Engineer: A tryptophan on a helix stands out at this site on bacterial 7,8-dihydroneopterin aldolase, a folate-synthesis enzyme. The target sequence is: MSRDIVYIRDLQVETIIGIYDWERKIKQTVSIDIEMATDIAKAAKSDNIEDALNYKAVGKRIIKLVADSEYQLIETMVETIAQIVLKEFNVNWLRLRVSKPGALRGAKDVGIVIERQNAE

The starting nanobody is: EVQLVESGGGVVQPGGSLRLSCAASGSTDDILAMAWYRQAPGKQRELVALINRQGQIASADSVKGRFTISRVNAKDTVYLQMNSLRPEDTALYYCYMVIQQGVKVLEYWGQGTLVTVSS

The two are predicted to dock like this:
Amino acid sequence: MSRDIVYIRDLQVETIIGIYDWERKIKQTVSIDIEMATDIAKAAKSDNIEDALNYKAVGKRIIKLVADSEYQLIETMVETIAQIVLKEFNVNWLRLRVSKPGALRGAKDVGIVIERQNAE
Amino acid sequence: EVQLVESGGGVVQPGGSLRLSCAASGSTDDILAMAWYRQAPGKQRELVALINRQGQIASADSVKGRFTISRVNAKDTVYLQMNSLRPEDTALYYCYMVIQQGVKVLEYWGQGTLVTVSS
């Protein structure tokens, strides 16, 4: 399916994440990638910032959510980010990856990718 | 079996410095975290500093700015540089490592090395 996308890649946030006692005592970096469907044509035609998705505001919201959080599961973090972006921004579809660098020896990272959209 | 070998403890005057080291023997597995804990007489064992595989660090507030943890992955070795030592730093210092082996996460402790700060 073809759609216009605004994206943020490798948004790095320090947070407490994980189930083990040692993980609760240290902030770890998570890497966040998000793709958001948007109407590029409207903004391009009007050349008006109010017609464009405010990706800076999305990024700041995600940073605050994650940095202030202490999730045990990446699954909970990724779902919470998705629902907040869908609810608080004019975004009806997104694809989101949250990864935890260094979670597996030999791998660059381990993470979860989800795709979510509003019911309509 | 992994064994942790600690060294570097001793007696030092207030304001002095010591460097603790700890190496894992027999380890060829993934080491998720390396840390130093300490236990003073009559107190519970407490985390001093922790470093993960990526080099991210947590330290107890009481030692921030004075103690520096570091690791050398090629040697499975963790260090604790202790500067500006105070009498309240007197404790038995334990090396600690968390190692993933398959689906299990295993904790390993050293025997402890004594640090005494006395005037």

Analyst: Every structure and binding change here is a computed prediction, not an observation. Numbering is sequential along each chain, with no antibody scheme. That tryptophan is the target's Trp22, and mutations are always in the binder.

Engineer: Take Asp30 to Gln, Leu50 to Gln and Val105 to Phe. The originals touch target Arg105, Trp22 with Ile26, and Tyr20, respectively. Which binds more strongly, mutant or start?

Analyst: The start is predicted to, and it stays. The mutant has no reliable pose, though polar Gln50 plausibly suits a hydrophobic patch poorly.

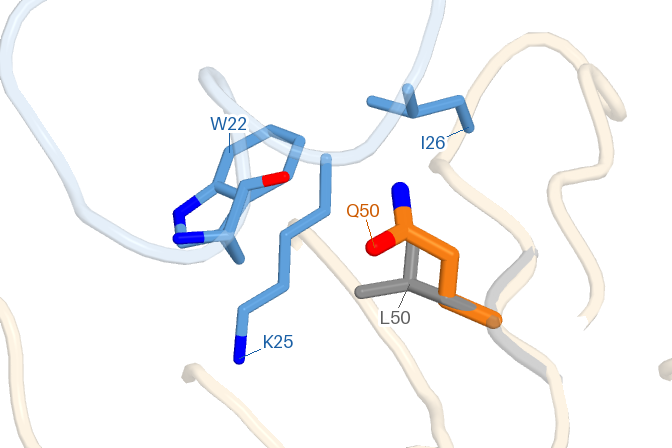
Leu50 to Gln, overlaid on the earlier pose near target Trp22 and Ile26, with the old side chain gray, the new orange and target residues blue. Throughout, dashed lines are the polar contacts of just the one model drawn; the text counts only contacts that most of the models share.

Engineer: Would binding suffer with Asp29 to Trp, Gln56 to Asn and Val98 to Phe? Asp29 makes a backbone hydrogen bond to target Arg105, Gln56 meets target Gln28 and Thr29, and Val98 touches target Trp22.

Analyst: No, predicted binding improves, making this the best design so far. Trp29 keeps the bond, Asn56 lies against target Ile26 and Lys27, and Phe98 reaches both Tyr20 and Trp22. A ring bridging those target aromatics may help, but no mutation is tested alone.

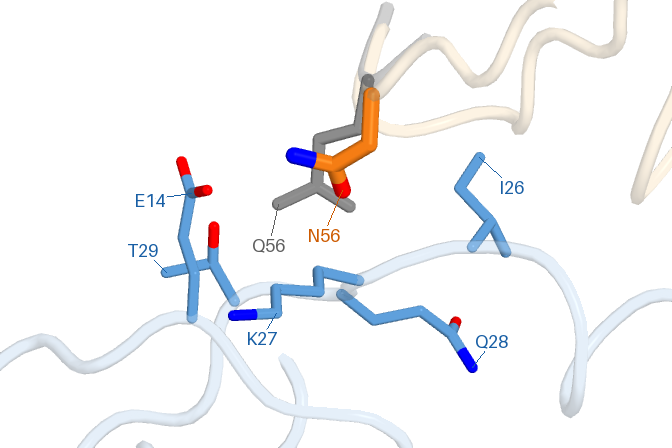
Gln56 to Asn, near target Ile26, Lys27, Gln28 and Thr29.

Engineer: True or false: Leu32 to Arg, Met34 to Ser and Glu107 to Asp would cost binding. Leu32 now only grazes target Trp22, and the others make no lasting contact.

Analyst: False; it gains predicted binding, and all three carry forward. Ser34 and Asp107 stay off the target, while Arg32 sits near the target's similarly charged Lys100. The contacts don't explain the gain.

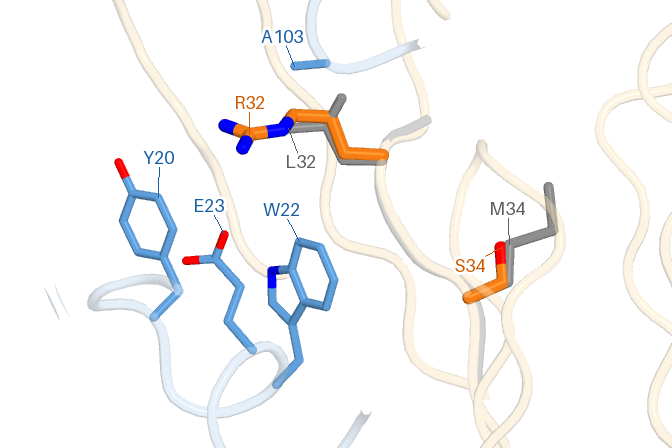
Leu32 to Arg and Met34 to Ser, with target Tyr20, Trp22, Glu23 and Ala103.

Engineer: Do Thr28 to Tyr, Ile99 to Val and Leu106 to Lys make it stick better? None of the originals touches the target consistently.

Analyst: Yes, modelled binding improves, and these are kept too. The replacements also make no lasting contact, so the effect may be indirect. Binder Gln54 and Asn56 gain contacts with target Thr29, and Arg32's proximity to target Lys100 ends, although binder Arg53 loses hydrogen bonds to the target backbone.

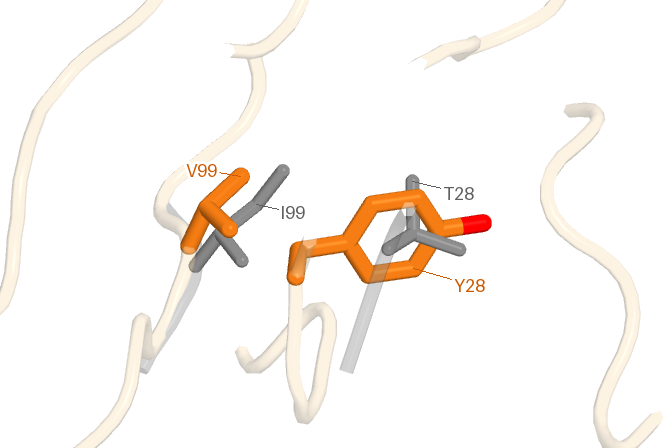
Thr28 to Tyr and Ile99 to Val, with no target residue close enough to draw.

Engineer: Is binding tighter with Trp29 to Ser, Asn56 to Gln and Phe98 to Val? Trp29 rests against target Leu104 and Arg105, Asn56 spans target Ile26 through Thr29, and Phe98 touches target Tyr20 and Trp22.

Analyst: No; predicted binding is far weaker, with no dependable pose. Removing both rings probably sacrifices buried surface, though the longer amide at 56 may contribute.

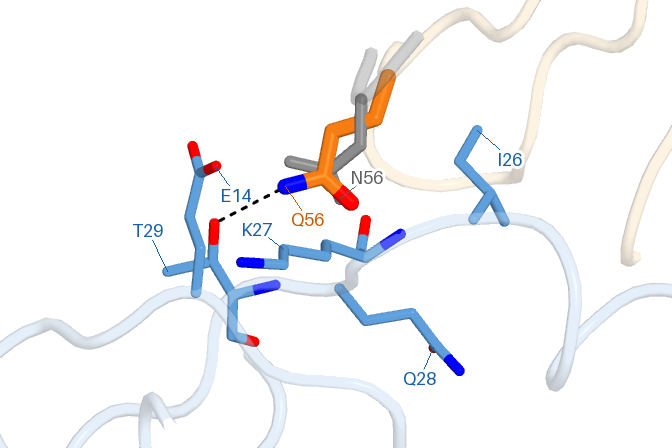
Asn56 to Gln, beside target Ile26 through Thr29.

Engineer: How do Leu50 to Val, Asn52 to Ile and Asn56 to Arg stack up? Leu50 and Asn52 touch target Trp22 and Ile26; Asn56 hydrogen-bonds to target Thr29.

Analyst: Behind the best design so far, by prediction. Val50 and Ile52 keep their partners. Arg56 forms a salt bridge with target Glu14 but gives up Thr29, and binder Tyr37 loses its bond to target Lys25. The new charge pair apparently doesn't compensate.

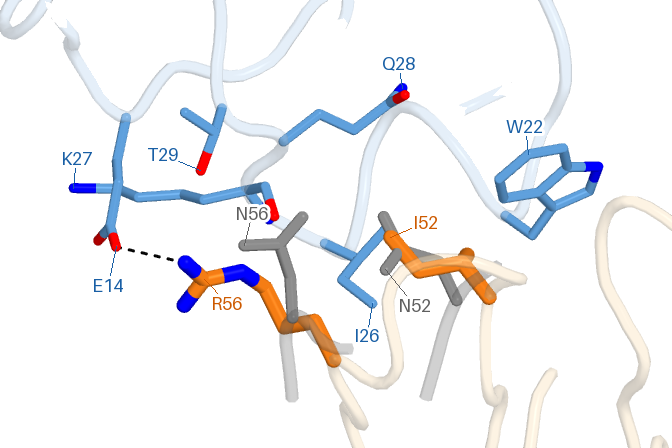
Asn56 to Arg and Asn52 to Ile, near target Glu14, Trp22, Ile26 and Thr29.

Engineer: Rank Arg32 to Glu, Arg53 to Leu and Asn56 to Val against the best design so far. Arg32 brushes target Tyr20 and Trp22, Arg53 lies against target Ala103 and Arg105, and Asn56 bonds to target Thr29.

Analyst: The mutant is computed to bind far more weakly. All three replacements only skim the target, and binder Trp29 loses its hold on target Arg105. Valine's side chain cannot hydrogen-bond, and Arg53's reach may matter more than its repulsion from Arg105.

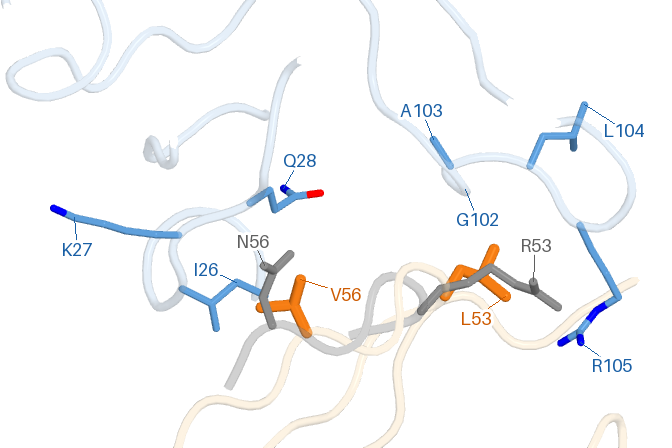
Asn56 to Val and Arg53 to Leu, near target Ile26, Lys27, Ala103 and Arg105.

Engineer: Would binding suffer with Leu50 to Ile, Arg53 to Asn and Phe98 to Leu? The originals meet target Trp22 and Ile26, Ala103 and Arg105, and Tyr20 and Trp22, respectively.

Analyst: Yes, predicted binding suffers badly, and no trustworthy pose emerges. Positions 50 and 98 stay hydrophobic, so shape may matter there, or the shorter Asn53 may be responsible.

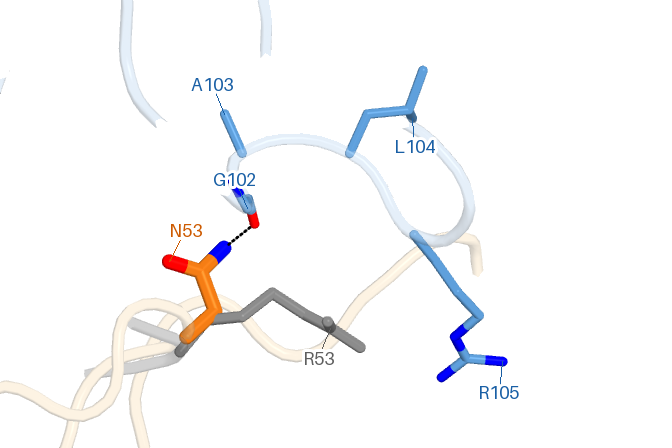
Arg53 to Asn, beside target Gly102 through Arg105.

Engineer: True or false: Asn52 to Thr, Tyr96 to Ser and Phe98 to Lys would cost binding. All three originals meet target Trp22, Tyr96 only faintly.

Analyst: True, the predicted loss is large. Thr52 keeps only target Ile26, Ser96 has no lasting contact, and Lys98 keeps Trp22 but misses Tyr20. Thinner cover over the target's aromatics is a likely cause.

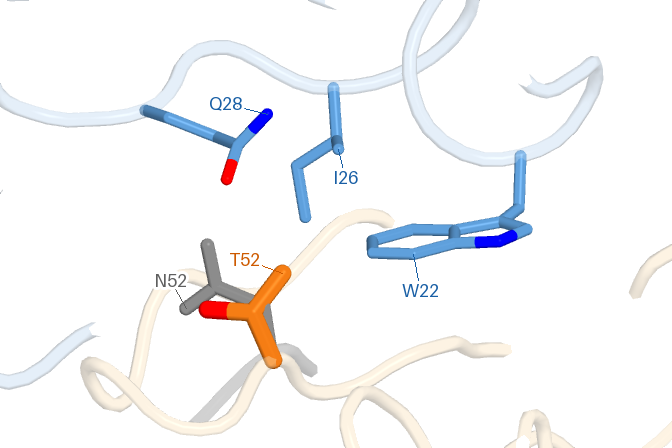
Asn52 to Thr, with target Trp22, Ile26 and Gln28.

Engineer: Do Gln54 to Tyr, Ile57 to Tyr and Ala58 to Val improve the grip? Gln54 hydrogen-bonds to the target backbone at Thr29 and Pro101. Ala58 touches target Ile26, which Ile57 just brushes.

Analyst: No, modelled binding is much worse. Tyr54 bonds to target Gly102 instead, Tyr57 stays marginal, and Val58 merely grazes target Lys25. Glutamine's amide may link the two target segments in a way tyrosine cannot.

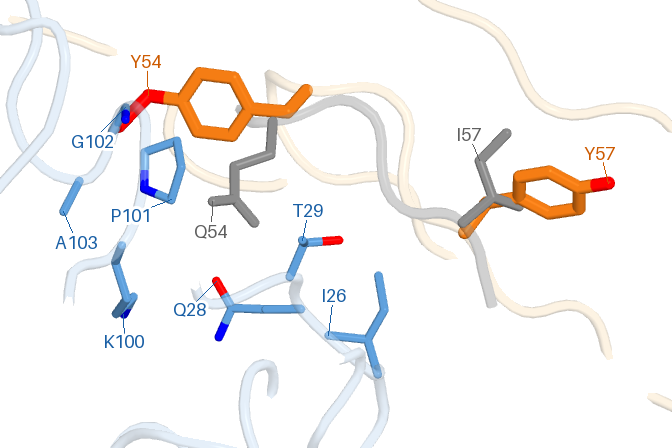
Gln54 to Tyr and Ile57 to Tyr, near target Ile26, Thr29, Pro101 and Gly102.

Engineer: Is binding tighter with Trp29 to Glu, Ala58 to Val and Phe98 to Asn? The originals contact target Leu104 and Arg105, Ile26, and Tyr20 and Trp22, respectively.

Analyst: No; it is predicted to be weaker. Glu29 hardly reaches target Arg105 despite their opposite charges. Val58 keeps Ile26 this time, and Asn98 hydrogen-bonds to Trp22 but loses Tyr20. Polar groups seem poor substitutes for the rings.

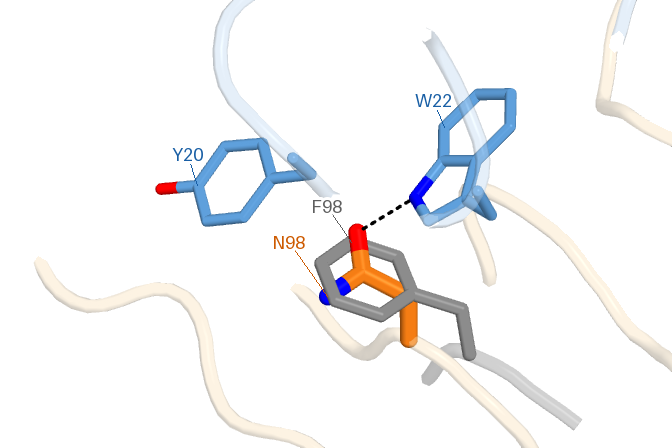
Phe98 to Asn, beside target Tyr20 and Trp22.

Engineer: Where do Ala33 to Phe, Asn56 to Gly and Val105 to Thr stand? Ala33 touches target Trp22, Asn56 runs along target Ile26 through Thr29, and Val105 meets target Tyr20.

Analyst: Far behind in the prediction, without a credible pose. Phe33 might crowd Trp22, and glycine has no side chain to replace Asn56's contacts.

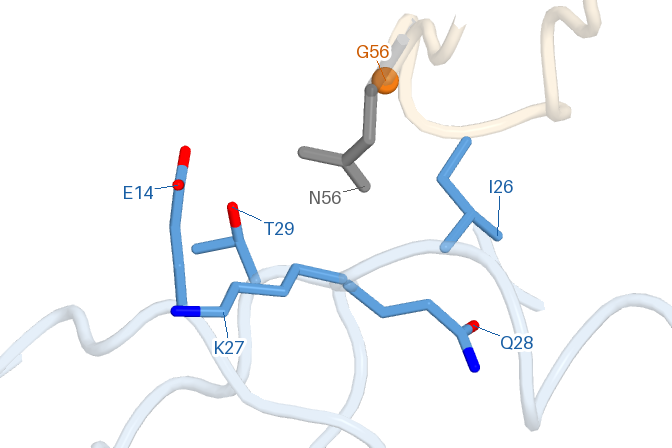
Asn56 to Gly, near target Ile26 through Thr29.

Engineer: Rank Trp29 to Ser, Ala33 to Ile and Ala58 to Asn. Trp29 covers target Leu104 and Arg105, while the alanines touch target Trp22 and Ile26, respectively.

Analyst: The best design so far is predicted to be much stronger. Ser29 scarcely meets Arg105, Ile33 keeps Trp22, and Asn58 adds a bond to the target's Lys25 backbone. Binder Asn52 and Asn56 lose contacts, so the added bulk may displace CDR2.

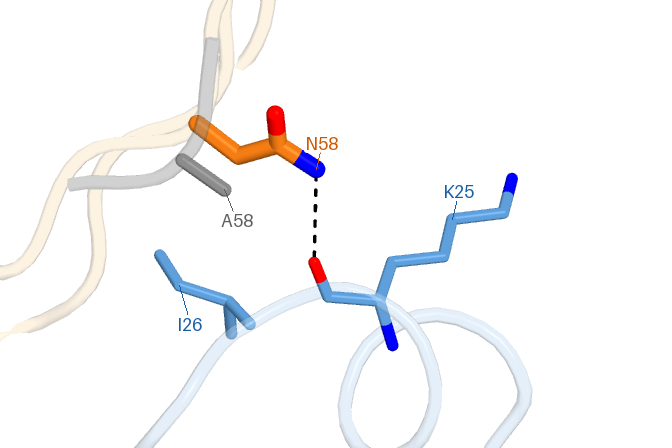
Ala58 to Asn, beside target Lys25 and Ile26.

Engineer: Would binding suffer with Arg32 to Phe, Asn52 to Phe and Ile57 to Val? Asn52 sits against target Trp22 and Ile26; the others touch the target only lightly.

Analyst: Yes, heavily, according to the prediction. The pose is uncertain, so crowding by Phe52 is only a guess.

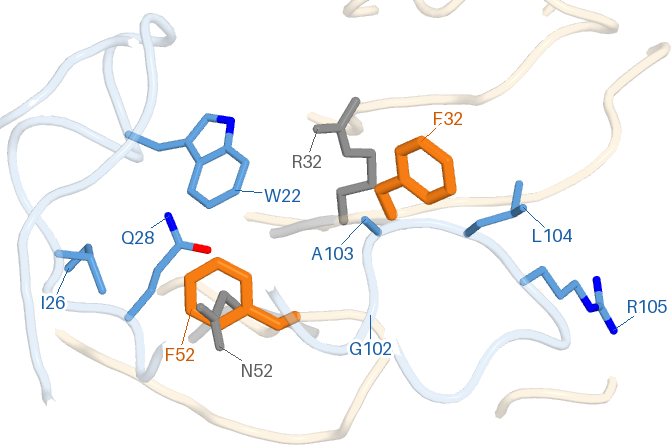
Asn52 to Phe and Arg32 to Phe, near target Trp22, Ile26 and Ala103.

Engineer: True or false: Ala58 to Gly, Tyr96 to Asp and Phe98 to Val would cost binding. Ala58 touches target Ile26, Tyr96 skims target Trp22, and Phe98 meets both Trp22 and Tyr20.

Analyst: True, much predicted binding is lost. Gly58 hardly touches Ile26, Asp96 makes no lasting contact, and Val98 reaches only Trp22. The smaller residues probably leave hydrophobic surface uncovered.

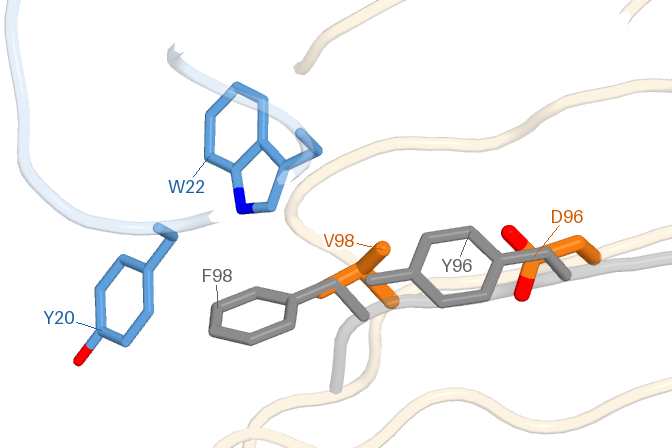
Phe98 to Val and Tyr96 to Asp, with target Tyr20 and Trp22.

Engineer: Do Trp29 to Leu, Arg32 to Asn and Asn52 to His make it stick better? Trp29 lies against target Leu104 and Arg105, Arg32 grazes target Tyr20 and Trp22, and Asn52 touches target Trp22 and Ile26.

Analyst: No, computed binding is far worse. Leu29 keeps only the backbone bond, Asn32 brushes target Ala103, and His52 trades Ile26 for a hydrogen bond to target Gln28. Lost packing may outweigh that bond.

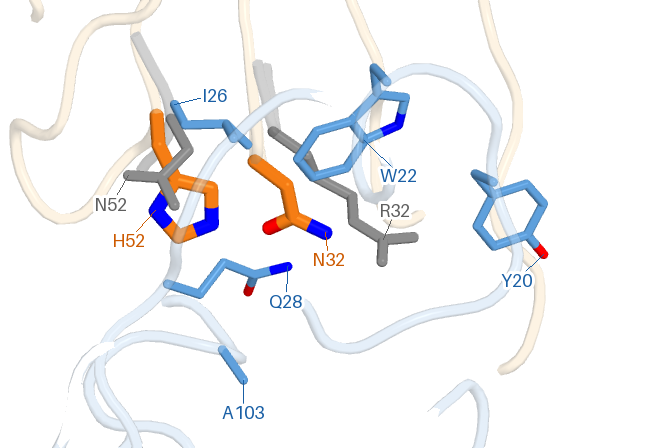
Asn52 to His and Arg32 to Asn, near target Trp22, Ile26, Gln28 and Ala103.

Engineer: Is binding tighter with Ala58 to Ser, Phe98 to Trp and Val105 to Thr? Ala58 touches target Ile26, the other two meet target Tyr20, and Phe98 also meets Trp22.

Analyst: No; predicted binding is far weaker. Ser58 adds a bond to the target's Lys25 backbone, Trp98 keeps both aromatic partners, and Thr105 nearly loses Tyr20. That modest change hardly explains so large a drop.

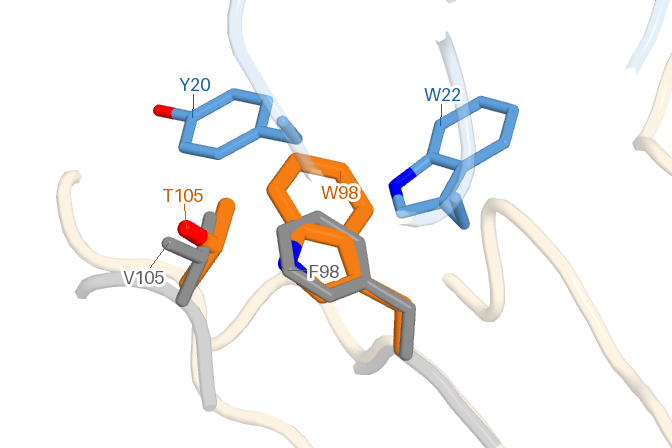
Phe98 to Trp and Val105 to Thr, beside target Tyr20 and Trp22.

Engineer: Which design is best overall?

Analyst: The fourth mutant, carrying Tyr28, Trp29, Arg32, Ser34, Asn56, Phe98, Val99, Lys106 and Asp107. It is predicted to bind far better than the start, with a moderately confident interface. Its sequence is: EVQLVESGGGVVQPGGSLRLSCAASGSYWDIRASAWYRQAPGKQRELVALINRQGNIASADSVKGRFTISRVNAKDTVYLQMNSLRPEDTALYYCYMFVQQGVKVKDYWGQGTLVTVSS

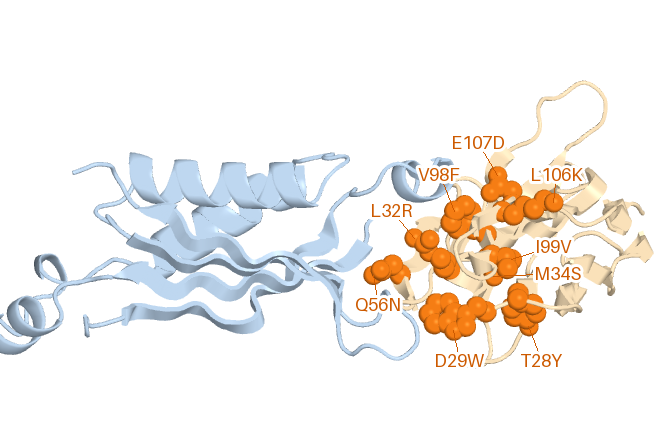
The whole final complex, target pale blue and binder pale orange, with side chains that differ from the start as orange spheres.

Engineer: What does this target want from a binder?

Analyst: Mutations came in groups, so individual preferences are inferences. The predictions favor covering target Tyr20, Trp22 and Ile26 with binder Phe98, hydrophobic Leu50 and Val105, compact Asn52, and small alanines at 33 and 58. They favor the amides of binder Gln54 and Asn56 for hydrogen bonds around target Thr29. Against the target's Ala103 to Arg105 loop, they favor broad Trp29 and long Arg53, alongside Asp30. Binder framework residues Tyr37 and Leu47 hold target Lys25.

They disfavor shrinking Trp29, replacing Phe98 even with tryptophan, enlarging those alanines, and trading existing contacts for a new salt bridge or hydrogen bond.